Interviewer: The target is a bacterial MerR family transcriptional regulator.

Target sequence: MSVIVKKLYYSISEVCEMTQLKQYVLRYWENEFDILQPSKNRSGNRIYTKEDIENILVIKRLLYDEKYTIEGAKKVLSEEESHATIQTETDTIQLFREIKSDIMSIIKDLK

Starting nanobody, numbered sequentially along the chain: EVQLVESGGGQVETGGSLRLSCQASGSTDSILEMAWFRQRPGKEREFVATIIDLSGRTTYGSSVKGRFTISRDNAKSTVYLQMNSLKPEDTAVYYCYAKLEYGESWGQGTQVTVSS

In silico complex, binder last:
């Protein structure tokens, strides 16, 4: 008989395979990021939920794709999304886009 | 295991809007996140936007934040990318992406062309 209940918990080895990360990276992130606090089973081994894995993917996106430093990623994660936060980030991003566009125009003119 | 079908690409003028759709089918319970990536001419594939399955948390690449919005339907099987205030530098092939518990799936891509 196949398993008929959805898997609720994952080991560190399974999470490493799922996320393409090494165990020491996950342990380090656990020390650095408040959103990554997996529970432990009765034997003291870490157990991860789907929510924990999703949080790992968020951290990975910030560090690897958006190239944040760990401190930068911590700041982003500690700020809850809100209308004021979104508006502030939108204004900053708009300014950054304008600067990037100006730089790209200058480069194009030099070619 | 998971199939991604993109639609909505095309040609639009600068300042215009376009909405991309991506429908996921198959073993969709295994999806941890869905995302959009793009590959601009002469550039490497780059992150555009993602939405996390359980939390619904969204994250955007810096070049599109404030202009693009990722969303999904109530069944979480279709993901959208609303692209507003389009610029010629947004011209790219846009790829739908799903991160699964094991592995990942990519769509075939849809061309978006923004004319001056």
């Amino acid at each position: 008989m196949s398993v008929i209940v959805k898997k609720l918990y994952y080991s560190i080895s399974e999470v490493c395979e799922m996320t393409q990360l090494k165990q020491y990276v996950l342990r380090y992130w656990e020390n650095e990021f408040d959103i990554l606090q997996p529970s432990k089973n009765r034997s003291g081994n870490r157990i991860y939920t789907k929510e924990d894995i999703e949080n790992i993917l968020v951290i990975k996106r910030l560090l690897y794709d958006e190239k944040y430093t760990i401190e930068g990623a911590k700041k982003v994660l500690s700020e809850e999304e809100s209308h004021a936060t979104i508006q502030t980030e939108t204004d900053t991003i708009q300014l950054f886009r304008e600067i990037k566009s100006d730089i790209m125009s200058i480069i194009k003119d030099l070619k | 295991e998971v199939q991604l079908v993109e639609s909505g690409g095309g040609q639009v003028e600068t300042g215009g809007s376009l909405r991309l759709s991506c429908q996921a089918s198959g073993s969709t319970d295994s999806i941890l996140e869905m995302a959009w990536f793009r590959q601009r001419p002469g550039k490497e594939r780059e992150f555009v936007a993602t939405i996390i399955d359980l939390s619904g948390r969204t994250t955007y690449g810096s070049s599109v934040k404030g202009r693009f919005t990722i969303s999904r339907d109530n069944a979480k099987s279709t993901v959208y990318l609303q692209m507003n205030s389009l610029k010629p530098e947004d011209t790219a092939v846009y790829y739908c992406y799903a991160k699964l518990e094991y592995g990942e799936s990519w769509g075939q891509g849809t061309q978006v062309t923004v004319s001056s």

Designer: All structures and outcomes here are computed, not measured, and real binding may differ.

Interviewer: The first trial puts tyrosine in place of the binder's Asp53 in CDR2 and proline in place of Lys99 in CDR3. What happens?

Designer: Predicted affinity is far lower, with no reliable pose. Asp53's salt bridge to target Lys50 is removed, as is Lys99's hydrogen bond to the backbone of target Met18. Either loss could be responsible.

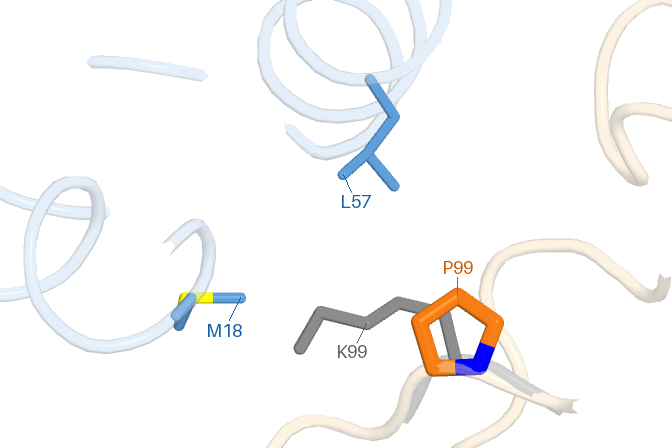
Proline in place of Lys99, overlaid on the earlier pose near target Met18 and Leu57, with the old side chain gray, the new orange and target residues blue. Here and below, any dashes link polar atoms that lie close in one sampled model; the description keeps to bonds found in a majority of the models.

Interviewer: What about glutamate in place of Asp29 and phenylalanine in place of Leu32, both in CDR1?

Designer: The pair outperforms the start in silico and becomes the baseline. Leu32 rests against target Lys50 and Leu57, whereas Phe32 meets Met18, Lys50 and Ile53. The pose shifts, bringing binder Thr59 against target Leu62. Position 29 only grazes the target either way, though this trial cannot separate the mutations.

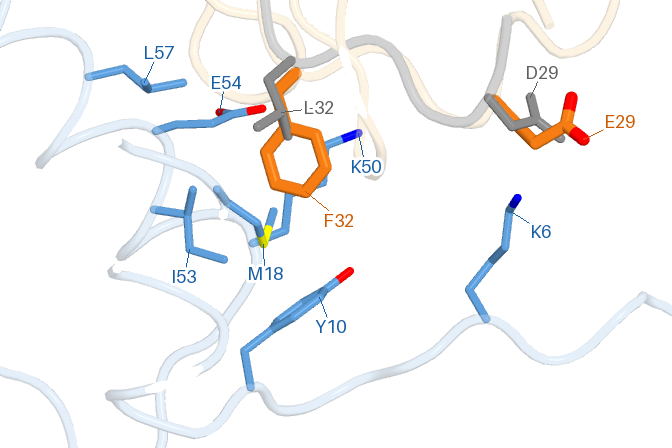
Phenylalanine in place of Leu32 and glutamate in place of Asp29, with target Met18, Lys50, Ile53 and Leu57.

Interviewer: And glutamate in place of Ile31 in CDR1, with asparagine in place of Thr58 in CDR2?

Designer: That is predicted to be very damaging, and no convincing complex forms. In the baseline, Ile31 has a backbone hydrogen bond with target Lys50, and Thr58 just brushes target Glu80. Those contacts don't explain so large a loss.

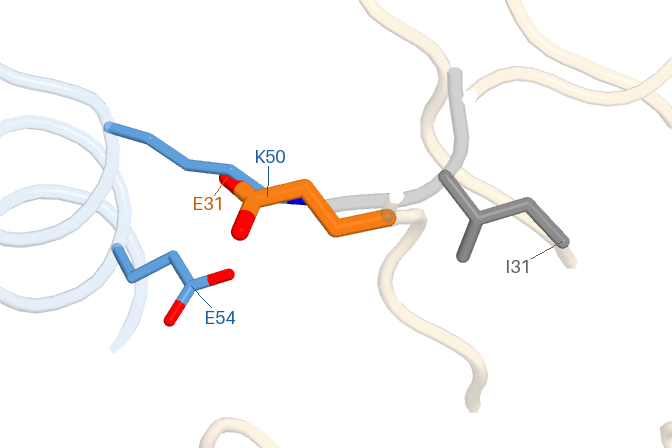
Glutamate in place of Ile31, overlaid on the earlier pose near target Lys50 and Glu54.

Interviewer: How does glycine in place of Ser55 in CDR2 fare?

Designer: It underperforms in silico. Both residues hardly reach target Glu54, and binder Asp53 even gains a backbone hydrogen bond to it. The contacts offer no explanation, though glycine may loosen the loop.

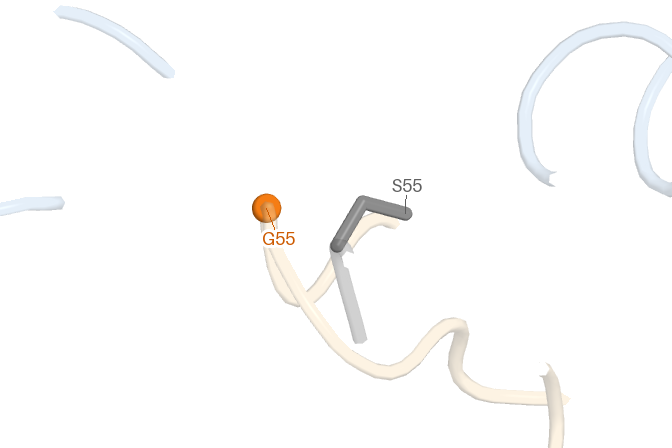
Glycine in place of Ser55, with no target residue near enough to draw.

Interviewer: What does alanine in place of Glu33 in CDR1 do?

Designer: The variant is predicted to bind far more weakly and cannot be placed with confidence. Glu33 lies against target Leu57 and forms a salt bridge with target Arg61. Alanine has neither the reach nor the charge, which suggests that this pairing anchors the interface.

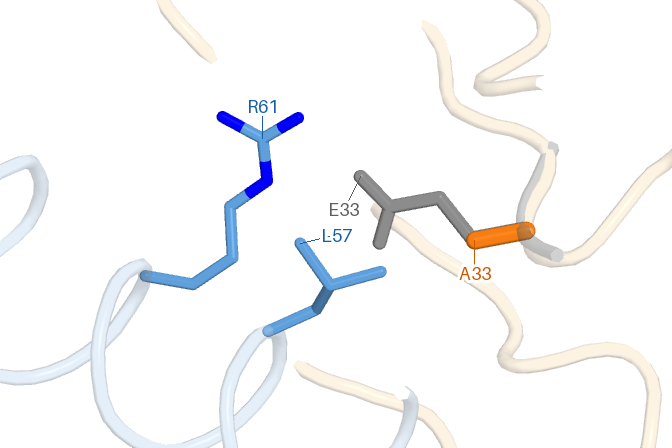
Alanine in place of Glu33, overlaid on the earlier pose near target Leu57 and Arg61.

Interviewer: And glutamine in place of Lys99 in CDR3?

Designer: Predicted affinity is much lower, leaving no dependable pose. Lys99 donates a hydrogen bond to the backbone of target Met18. Glutamine is also a donor, but shorter and neutral, so lysine's length or charge probably matters.

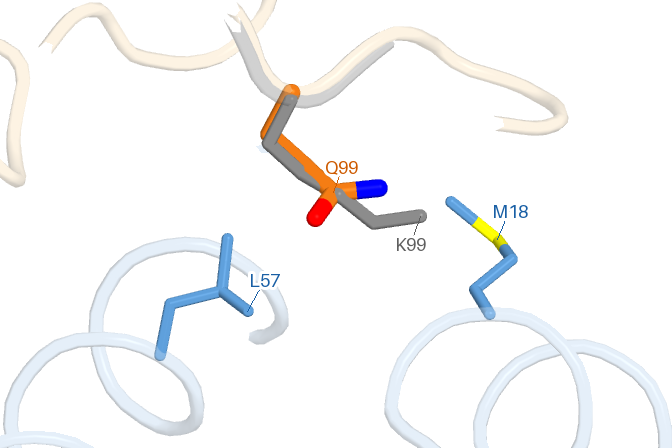
Glutamine in place of Lys99, overlaid on the earlier pose near target Met18 and Leu57.

Interviewer: What comes of isoleucine in place of Thr59 in CDR2?

Designer: It is predicted to be advantageous and joins the baseline. Threonine touches only Leu62 on the target, while isoleucine also reaches Val58 and Arg61. A larger, nonpolar side chain seems to suit this helical surface, where even arginine offers a hydrocarbon stem.

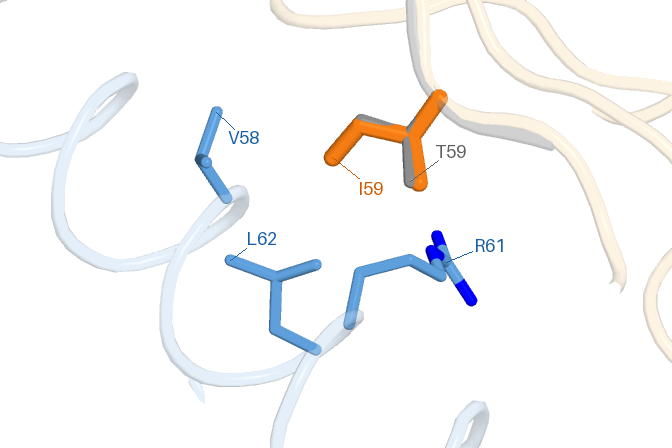
Isoleucine in place of Thr59 beside target Val58, Arg61 and Leu62, with the old binder overlaid on the new pose.

Interviewer: How about methionine in place of Glu101 in CDR3?

Designer: This design is predicted to bind more tightly, so it becomes the baseline. Glutamate's hydrogen bond to target Tyr10 goes, but methionine stays against that ring and adds target Glu14, Met18 and Ile53. Binder Phe32 also gains contact with target Glu54, and binder Lys99 settles against Met18. A flexible, uncharged chain likely fits this largely hydrophobic patch better than an acid.

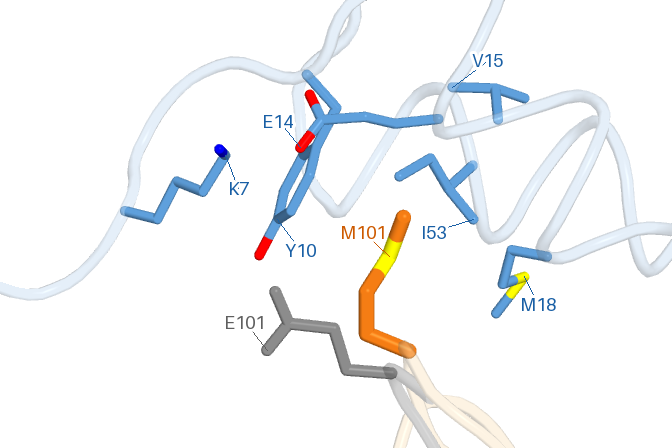
Methionine in place of Glu101, with target Tyr10, Glu14, Met18 and Ile53.

Interviewer: What happens with leucine in place of Phe32, restoring the original CDR1 residue?

Designer: Predicted affinity is lower. Leucine keeps target Lys50 and Glu54 and picks up Leu57, but gives up Met18 and Ile53. Because this mutation comes alone, it supports crediting phenylalanine in the earlier pair.

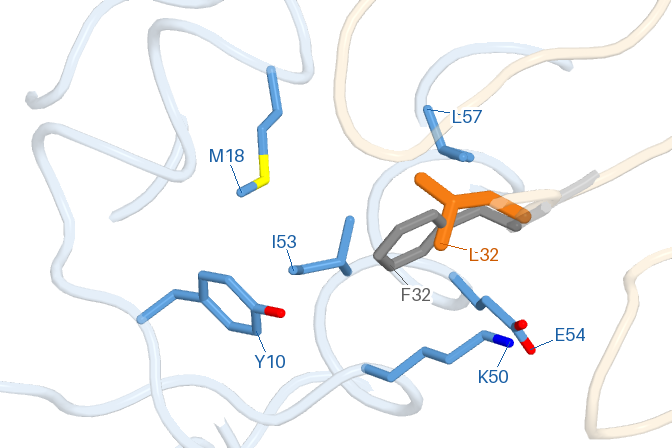
Leucine in place of Phe32, with target Met18, Lys50, Ile53, Glu54 and Leu57.

Interviewer: And glutamate in place of Phe32?

Designer: It underperforms severely in silico, with no trustworthy pose. The ring that covers target Met18 and Ile53 is gone. Burying an acid there, close to target Glu54, probably costs more than nearby Lys50 can repay.

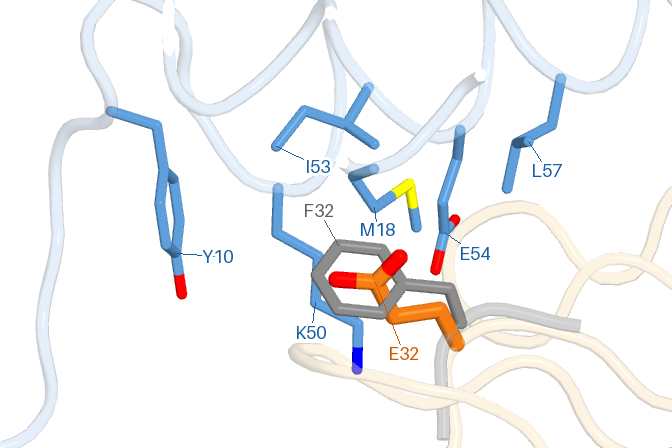
Glutamate in place of Phe32, overlaid on the earlier pose near target Met18, Lys50, Ile53 and Glu54.

Interviewer: What about arginine in place of Phe32?

Designer: Binding is predicted to be much weaker. Of phenylalanine's partners, arginine keeps only target Lys50, which puts two positive charges together. Binder Ile31 also loses its backbone hydrogen bond with that lysine. Repulsion and lost packing plausibly both contribute.

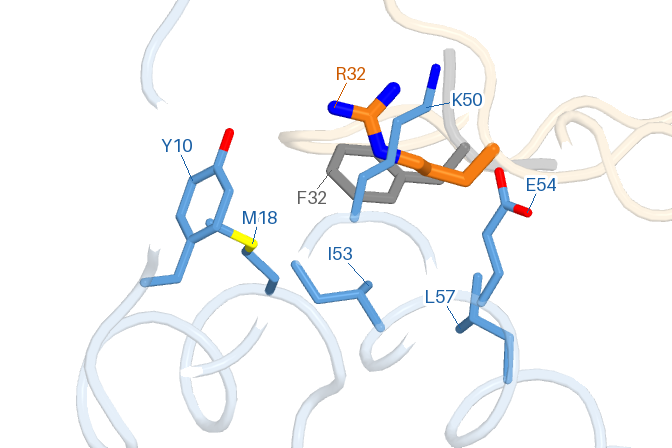
Arginine in place of Phe32, with target Met18, Lys50 and Ile53.

Interviewer: The next trial has tyrosine in place of the binder's Leu54 in CDR2. How does it compare?

Designer: It underperforms the baseline in silico. Leucine lies across target Lys50, Glu51 and Glu54. Tyrosine keeps the backbone hydrogen bond with Glu54 but packs only against Glu51, and binder Met101 loses target Ile53. The larger ring may fit this spot less snugly.

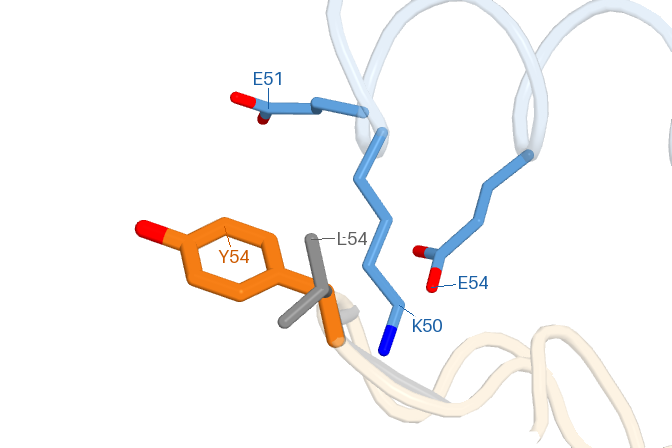
Tyrosine in place of binder Leu54, with target Lys50, Glu51 and Glu54.

Interviewer: And leucine in place of Ile52, also in CDR2?

Designer: It is predicted to be tolerated, with no clear gain, so Ile52 stays. Both touch target Glu54 and Val58, and leucine adds Leu57. Binder Asp53 and Ser55 gain hydrogen bonds to Glu54, but some packing on it disappears, as does binder Arg57's salt bridge to target Glu80. The changes appear to cancel.

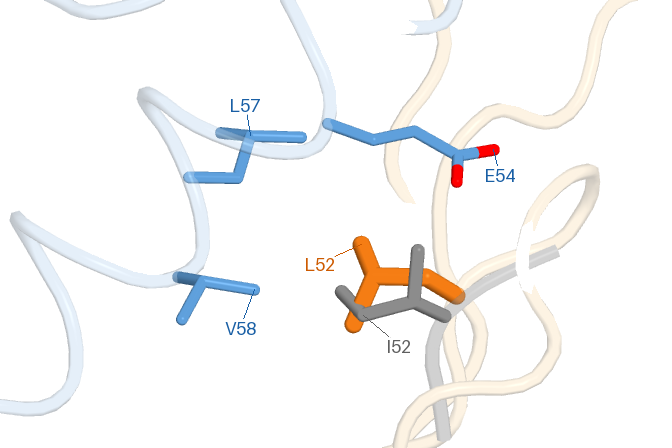
Leucine in place of Ile52, with target Glu54, Leu57 and Val58.

Interviewer: What does valine in place of Phe32 in CDR1 give?

Designer: A far lower predicted affinity. Valine touches target Lys50 and Leu57 but misses Met18, Ile53 and Glu54, while binder Lys99 and Met101 lose packing too. Being hydrophobic seems insufficient here without bulk.

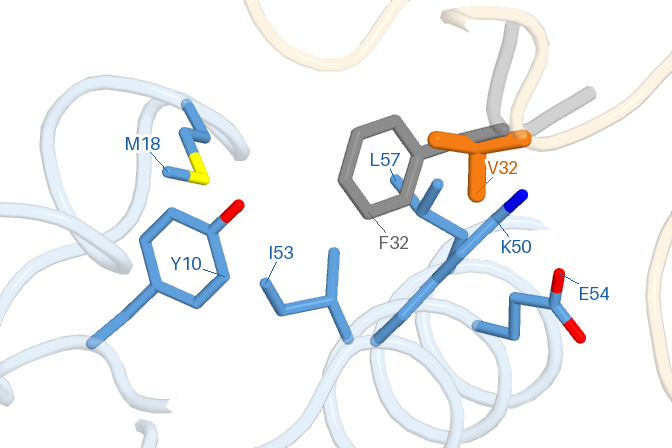
Valine in place of Phe32, with target Met18, Lys50, Ile53 and Leu57.

Interviewer: How about tryptophan in place of Glu33 in CDR1, with aspartate in place of Thr50 in CDR2?

Designer: Together they are predicted to be highly damaging, and no credible pose emerges. Tryptophan cannot make Glu33's salt bridge to target Arg61, which binder Thr50 only skims. That echoes the alanine result, although the aspartate may share the blame.

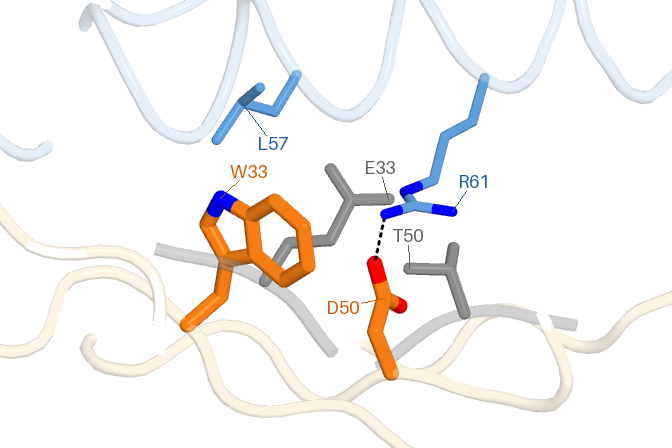
Tryptophan in place of Glu33 and aspartate in place of Thr50, with target Leu57 and Arg61.

Interviewer: And leucine in place of Ile59 in CDR2?

Designer: Predicted affinity is essentially unchanged, and the baseline keeps isoleucine. Both contact target Val58, Arg61 and Leu62, so nonpolar bulk seems to matter more here than branching.

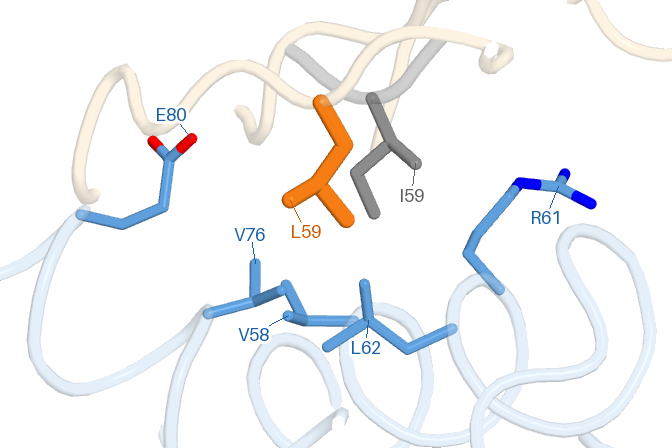
Leucine in place of Ile59, with target Val58, Arg61 and Leu62.

Interviewer: Which design is best overall?

Designer: The one carrying Glu29, Phe32, Ile59 and Met101. It is predicted to bind far more tightly than the start, with a confidently modelled interface.

Its sequence is: EVQLVESGGGQVETGGSLRLSCQASGSTESIFEMAWFRQRPGKEREFVATIIDLSGRTIYGSSVKGRFTISRDNAKSTVYLQMNSLKPEDTAVYYCYAKLMYGESWGQGTQVTVSS

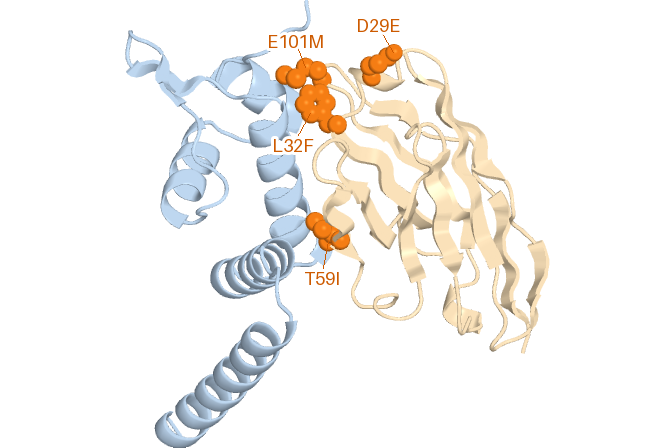
The final complex, with the target pale blue, the binder pale orange and side chains that differ from the start as orange spheres.

Interviewer: So what does this target want from a binder?

Designer: The predictions favor hydrophobic packing on its helices, held by a few charged anchors. Binder position 32 does best with phenylalanine, which reaches target Met18 and Ile53. Methionine at 101 shares that patch, and isoleucine or leucine at 59 covers target Val58 and Leu62. Position 52 also accepts either of those two, while 54 prefers leucine to tyrosine.

The apparent anchors are binder Glu33, paired with target Arg61, and binder Lys99, bonded to the backbone of target Met18. Binder Asp53 and Arg57 add salt bridges and framework Phe47 adds packing, though no trial isolates them.

The predictions argue against removing either anchor, putting glycine at 55, or giving position 32 a smaller or charged side chain.